# Redesigning a minibinder against GTP pyrophosphokinase

The surface covered by this binder was a mostly helical patch on GTP pyrophosphokinase from Clostridiaceae. One stretch of helix offered phenylalanine, leucine and alanine around a glutamate, while another presented methionines around an arginine. A helical minibinder of 90 residues lay across this largely nonpolar ground.

Target sequence: MSLPLFERALALTSVKHAGQKDKGDDHYVMHVIRVMMGVETHEEKIVALLHDLLEDTDMTGEELIELGFKEKTVRQVELLSRKEGEVYMDYIERLAEDHTAIRVKLSDLRDNLRRTRIKEKLSDDDLERLKKYHRAEEYLLEVLHGENRKNEKNMEE

Starting binder: MDEEDLLSELLRLIQSNPEHIGLLVSFLARVLEAFMSPDFDPEDWDDVEEAYEKIMEEPGVSEEAKEELEELFEDFRELFEEEREEFRRR

The predicted pose of the binder on its target:
């Protein structure tokens, strides 16, 4: 309980993802660390460390609050957690309401794209994942850049 | 070993020693700060070393874990010295 929030997030993600492996037989927690390393701010890094906990473990947002994480942080982790049965692009559009969630998801997509492309053989499923990830990436980048254009257009009216 | 390989090894050590997670995660956090800070600070190694010494002084940490951490510490130190030399060349 006395650990700073960043260290608390590190400890939590290390414990909760223990024993999980990705398809490349790497420790899943290394994916989480790489996503965290791909974002810039302290708050973004905490969100990145927590971003798969609600989706991939039995953790709940309520438990994250009880562990001392800010309500805003937990909201952002919830945005990054795909709901059961949710269409993928609906999930991407939903998380795009928050710039921190966008930046964490872009880092996540970048790591997933890198790991898929370096496989010695790409299956049809791999190719479909690449298309899905590129579509999501394009959408999220346009949202970030489009907000500046939208704000300028509104001022002209 | 590169930075990602060393981080993977440190995470394995943390996961193998859950009874000391607070000390080991504090060390990991100092390492991450030293390598990820947007402004390189050659003094950041002092904090890494301090966290390392706390673990090495902890009587409950096994000799095997201390040996593994020592190897990681030395490898991280080599990487930090490379960053420090690059900083000096600016």
């Amino acid at each position: 309980m006395s650990l700073p929030l960043f260290e608390r997030a590190l400890a939590l993600t290390s414990v909760k993802h223990a024993g999980q492996k990705d398809k490349g037989d790497d420790h899943y927690v290394m994916h989480v660390i790489r996503v965290m390393m791909g974002v810039e701010t302290h708050e973004e890094k905490i969100v990145a460390l927590l971003h798969d906990l609600l989706e991939d473990t039995d953790m709940t947002g309520e438990e994250l609050i009880e562990l001392g994480f800010k309500e805003k942080t937990v909201r952002q982790v919830e945005l990054l957690s795909r709901k059961e049965g949710e269409v993928y692009m609906d999930y991407i559009e939903r998380l795009a309401e928050d710039h921190t969630a966008i930046r964490v998801k872009l880092s996540d997509l970048r790591d997933n794209l890198r790991r898929t492309r370096i496989k010695e053989k790409l299956s049809d499923d791999d190719l479909e994942r690449l298309k899905k990830y590129h579509r999501a990436e394009e959408y999220l980048l346009e949202v970030l850049h489009g907000e500046n254009r939208k704000n300028e257009k509104n001022m002209e009216e | 070993m590169d930075e990602e390989d060393l981080l993977s090894e440190l995470l394995r050590l943390i996961q193998s020693n859950p009874e000391h997670i607070g000390l080991l995660v504090s060390f990991l956090a100092r390492v991450l700060e030293a390598f990820m800070s947007p402004d390189f600070d050659p003094e950041d190694w002092d904090d890494v070393e301090e966290a390392y010494e706390k673990i090495m002084e902890e009587p409950g940490v096994s000799e095997e874990a201390k040996e593994e951490l020592e190897e990681l510490f030395e490898d991280f130190r080599e990487l930090f010295e490379e960053e420090r030399e690059e900083f000096r060349r600016r």

All structures and binding changes here were computed by a model that judged predicted interfaces, and none was measured.

From its first helix, the binder rested L7 and L11 on target M30, while its Q15 hydrogen bonded to the backbone of target S14. Its second helix laid I21, V25, L28, A29 and L32 along target F6, E7, L10 and A11, and its R30 formed a salt bridge with target E7. At each step, a script made replacements in the incumbent, the best design so far.

## Step 1: G to A at position 22

All told, the variant with G to A at position 22 was predicted to bind more strongly, and it became the incumbent. Both glycine and alanine only grazed target L3, so the contacts did not explain the gain. Alanine favors helices more than glycine does and may have steadied the binder's second helix.

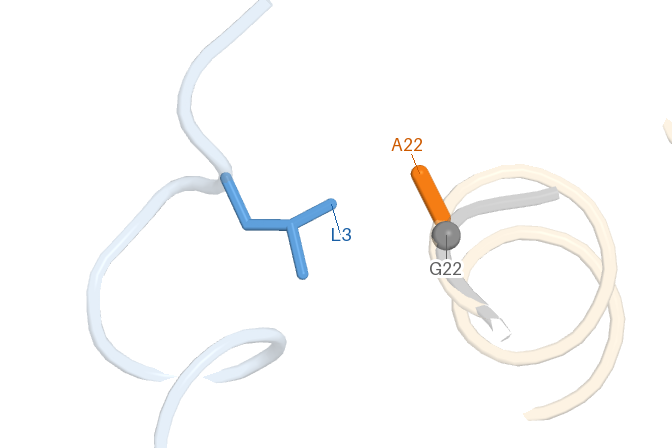
G to A at position 22 beside target L3, with the old side chain in gray, the new one in orange and the target in blue. The close-ups each come from a single predicted structure, whose polar contacts are dashed; the text follows the consensus of the predictions, so the two can differ.

## Step 2: A to I at position 29

With A to I at position 29, predicted affinity decreased sharply relative to the incumbent. The alanine, on the second helix, had nestled against target F6 and E7, whereas the variant could not be placed reliably. A larger, branched side chain probably did not fit, and alanine stayed.

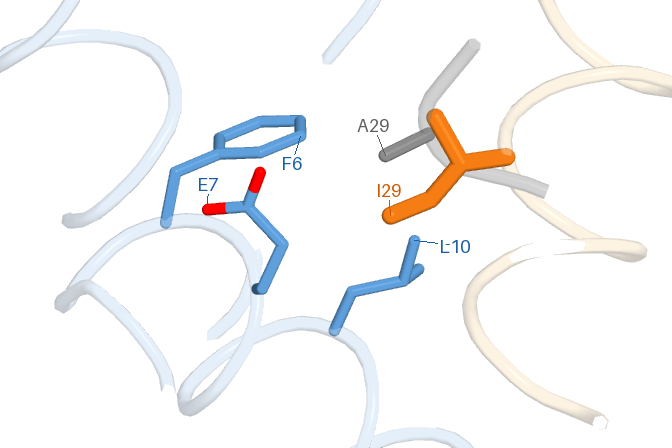
A to I at position 29, with target F6, E7 and L10.

## Step 3: E to V at position 4, R to M at position 30

With E to V at position 4 and R to M at position 30, the modelled grip loosened greatly. Binder E4, on the first helix, had leaned on target M30 and formed a salt bridge with target R34, while binder R30 had paired with target E7. Nonpolar replacements could supply neither bridge, and no dependable complex emerged. Both were dropped, their separate costs unknown.

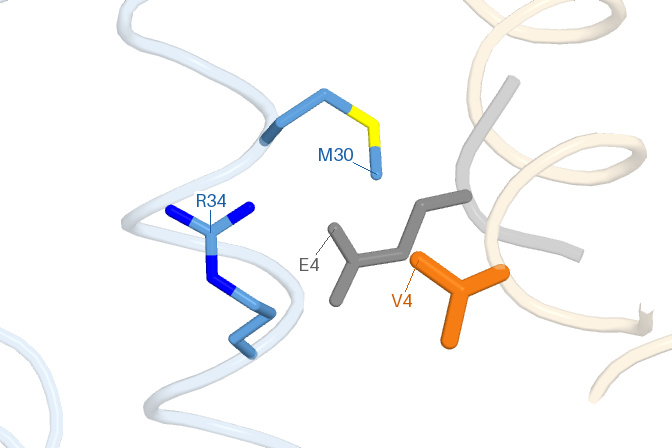
E to V at position 4, with target M30 and R34.

## Step 4: L to W at position 11

Think of L to W at position 11 as a large downgrade to predicted binding. Leucine had sat against target V29 and M30. Tryptophan touched target S14, V29 and I33, but binder E4 stopped packing against target M30 and R34. The bulky ring may have displaced the first helix, and it was not kept.

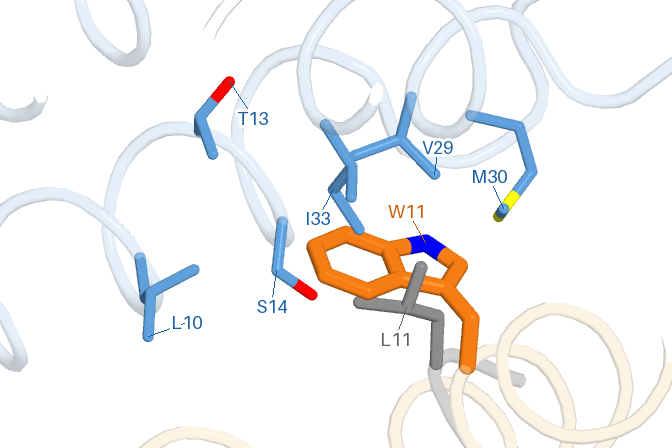
L to W at position 11, among target residues including S14, V29, M30 and I33.

## Step 5: E to Y at position 33

Consider E to Y at position 33. Relative to the incumbent, computed affinity was lowered substantially. The glutamate, on the second helix, had no lasting contact with the target, yet the tyrosine variant had no convincing placement. The contacts left this unexplained, and the incumbent stood.

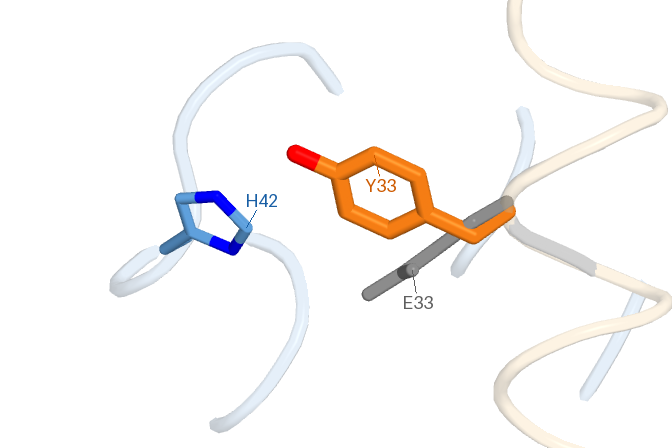
E to Y at position 33 near target H42, with the variant laid onto the earlier design's pose.

## Step 6: E to D at position 3, E to R at position 4

The variant with E to D at position 3 and E to R at position 4 was predicted to bind far more weakly. Binder E3 had only brushed target M37, but binder E4 had paired with target R34. Arginine would set positive charge against positive charge, a plausible reason why no reliable complex appeared, although neither replacement was tested alone. Both were discarded.

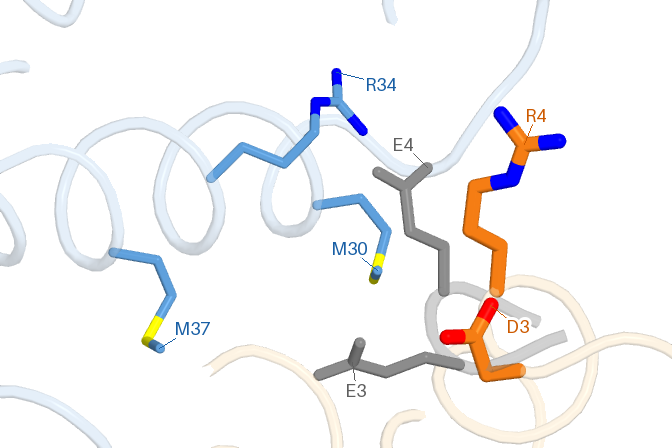
E to R at position 4 and E to D at position 3, with target M30, R34 and M37.

## Step 7: L to V at position 11

With L to V at position 11, predicted affinity roughly matched that of the incumbent, which stayed in place. The shorter valine still reached target V29 but not target M30, which also lost its contact with binder E4. Those contacts were apparently dispensable here.

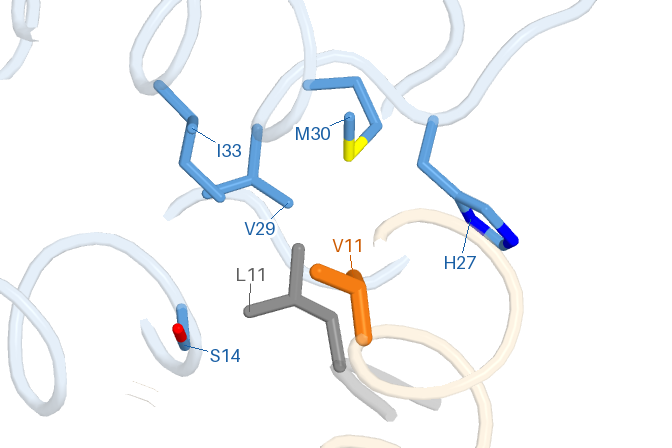
L to V at position 11, among target residues including V29, M30 and I33.

## Step 8: L to H at position 11, V to T at position 25

The modelled grip loosened with L to H at position 11 and V to T at position 25. Histidine met target S14 and V29 instead of V29 and M30, and binder E4 also left target M30. Valine had spanned target E7, L10 and A11, but threonine held only the alanine. Added polarity may have suited these largely nonpolar sites poorly, though the blame could not be divided. Neither replacement was retained.

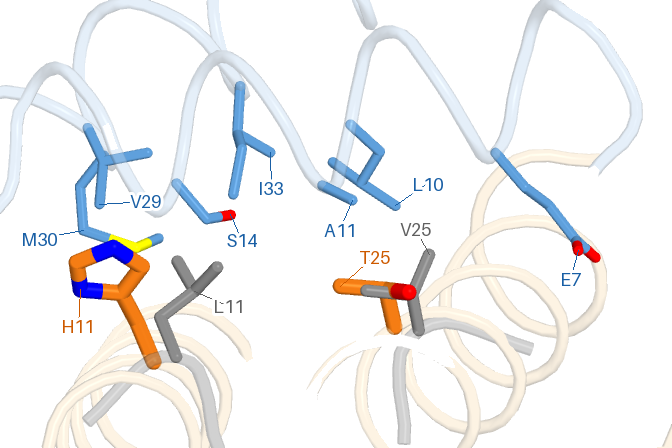
L to H at position 11 and V to T at position 25, with target residues including L10, A11, S14 and V29.

## Step 9: E to R at position 9

E to R at position 9 amounted to a downgrade in predicted binding, and glutamate remained. Neither side chain at this first-helix position steadily touched the target, so contacts offered no explanation. Reversing the charge may have disturbed electrostatics within the binder.

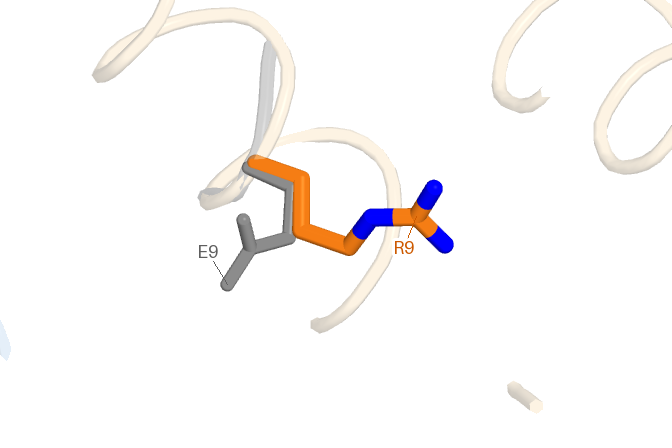
E to R at position 9, with no target residue close enough to draw.

## Step 10: E to L at position 3

Consider E to L at position 3. Computed affinity was raised greatly, and this variant became the incumbent. Leucine only skimmed target M37, as glutamate had, so the contacts did not account for so large a gain. A nonpolar side chain may simply have been a better neighbor for methionine.

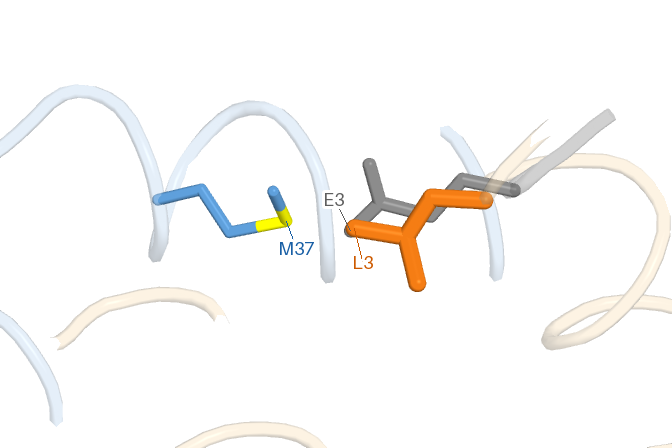
E to L at position 3, with target M37.

## Step 11: E to Y at position 33

All told, E to Y at position 33, now tried on the new incumbent, gave much weaker predicted binding. Unlike glutamate, tyrosine settled against target F6. However, binder S26 lost its hydrogen bond to target E7, and binder L32 parted from target M36. Accommodating the ring may have shifted the second helix, and glutamate was kept.

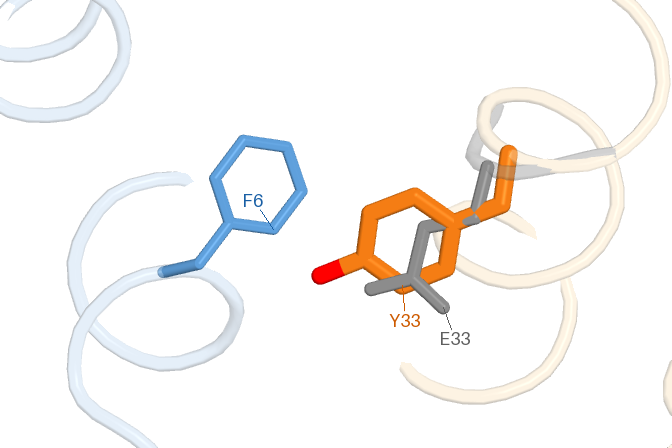
E to Y at position 33, with target F6.

## Step 12: E to D at position 4, L to A at position 69

With E to D at position 4 and L to A at position 69, expected affinity was about level with the incumbent's. Aspartate packed less against target R34 but preserved the salt bridge and the contact with target M30, suggesting that charge mattered more than length. Position 69, on the binder's fourth helix, had no stable target contact before or after. Neither replacement was carried forward.

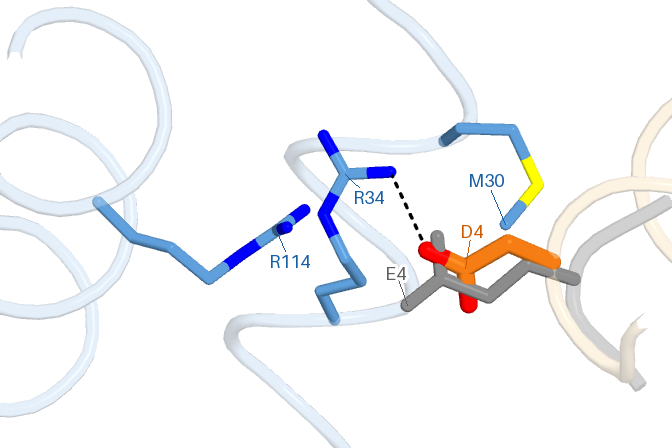
E to D at position 4, with target M30, R34 and R114.

## Step 13: I to E at position 21, A to L at position 29

With I to E at position 21 and A to L at position 29, the predicted grip loosened drastically. Isoleucine had covered target A11, and alanine had fitted against target F6 and E7, but the variant's placement was uncertain. Charge on a nonpolar patch, crowding at position 29, or both could have been responsible. The incumbent held.

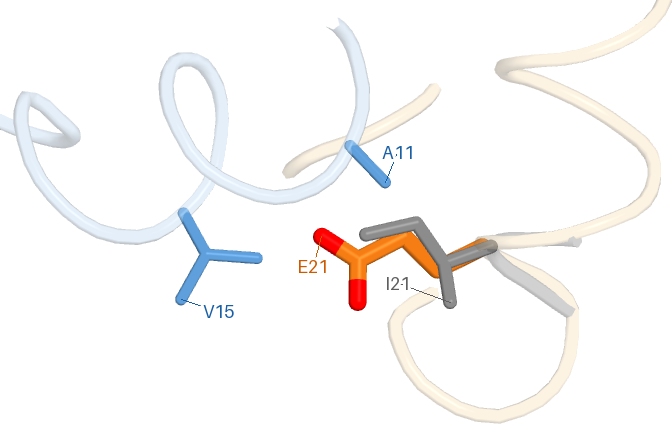
I to E at position 21 near target A11 and V15, with the variant laid onto the earlier design's pose.

## Step 14: I to L at position 21

Think of I to L at position 21 as roughly neutral for predicted binding. Leucine kept isoleucine's contact with target A11 and also reached target V15. Either nonpolar shape seemed adequate, and the added contact brought no clear benefit, so isoleucine stayed.

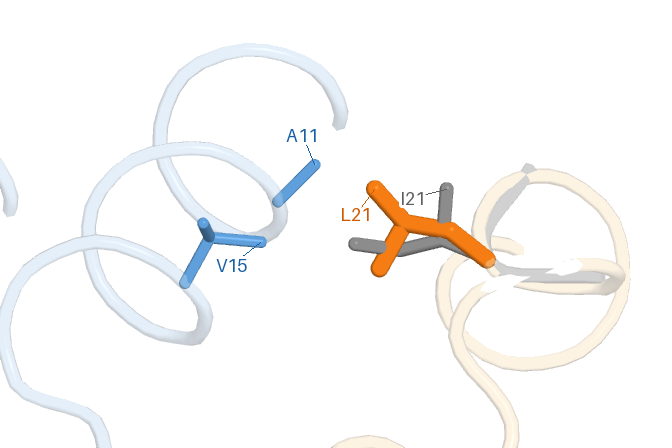
I to L at position 21, with target A11 and V15.

## Step 15: L to V at position 11, S to T at position 26

Consider L to V at position 11 together with S to T at position 26. Modelled affinity was raised, and both entered the incumbent. Leucine had by now touched target V29, M30 and I33, of which valine kept only V29, and binder E4 again left target M30. On the second helix, threonine traded serine's hydrogen bond to target E7 for glancing contact with target L3 and E7.

These thinner contacts did not explain the gain. Valine alone had been neutral on an earlier incumbent, but threonine was never isolated, so the credit belonged to the pair.

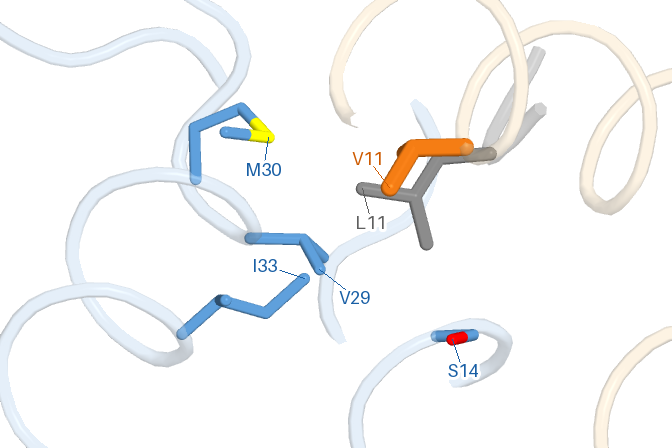
L to V at position 11, with target S14, V29, M30 and I33.

## Step 16: A to G at position 29

The variant with A to G at position 29 was predicted to bind far more weakly and was set aside. Alanine's snug fit against target F6 and E7 gave way to faint contact with target F6 and L10, and binder M36 lost target K45. Removing the methyl group probably cost both packing and helix stability.

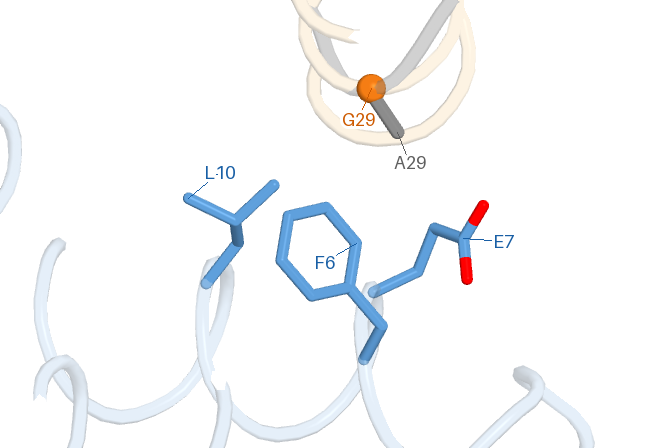
A to G at position 29, with target F6, E7 and L10.

## Step 17: D to T at position 2

With D to T at position 2, predicted affinity fell far below the incumbent's, and aspartate stayed. Neither residue at this loop position held a target contact, although binder M36 again lost target K45. Aspartate often stabilizes the start of a helix and may have done so here, but the contacts gave no direct explanation.

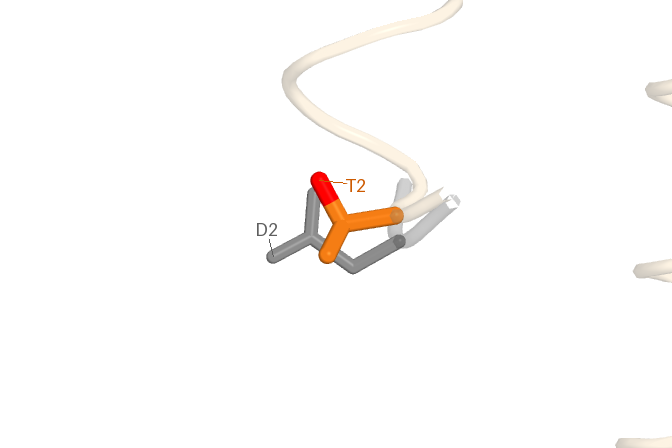
D to T at position 2, with no target residue close enough to draw.

## The resulting design

The best design carried E to L at position 3, L to V at position 11, G to A at position 22 and S to T at position 26. It was predicted to bind far more strongly than the starting binder, and its interface was modelled with confidence.

Final binder: MDLEDLLSELVRLIQSNPEHIALLVTFLARVLEAFMSPDFDPEDWDDVEEAYEKIMEEPGVSEEAKEELEELFEDFRELFEEEREEFRRR

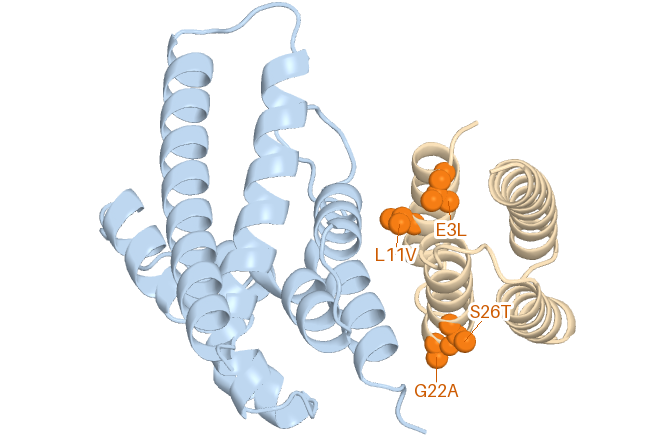
The whole final complex, with the target in pale blue, the binder in pale orange and side chains that differ from the start as orange spheres.

## What this target wants from a binder

The predictions favored a nonpolar face on the binder's second helix, with I21, A22, V25, L28, A29 and L32 following target L3, F6, E7, L10 and A11, and binder M36 meeting target M36, M37 and K45. Binder position 29 appeared to need alanine's size, since glycine and isoleucine each fared far worse. Position 21 accepted isoleucine or leucine, and position 22 preferred alanine to glycine.

On the binder's first helix, the favored design had leucine at position 3, L7 and S8 against target M30, and Q15 bonded to the backbone of target S14. Position 11 suited a modest aliphatic residue against target V29, with valine doing best when paired with threonine at position 26. An acid at binder position 4 facing target R34 and arginine at position 30 facing target E7 persisted to the end, though neither was tested alone.

The predictions argued against removing those salt bridges together, against tryptophan at binder position 11 or tyrosine at 33, and, less certainly, against polar residues on the nonpolar face. They also favored keeping binder D2 and E9, even though neither steadily touched the target.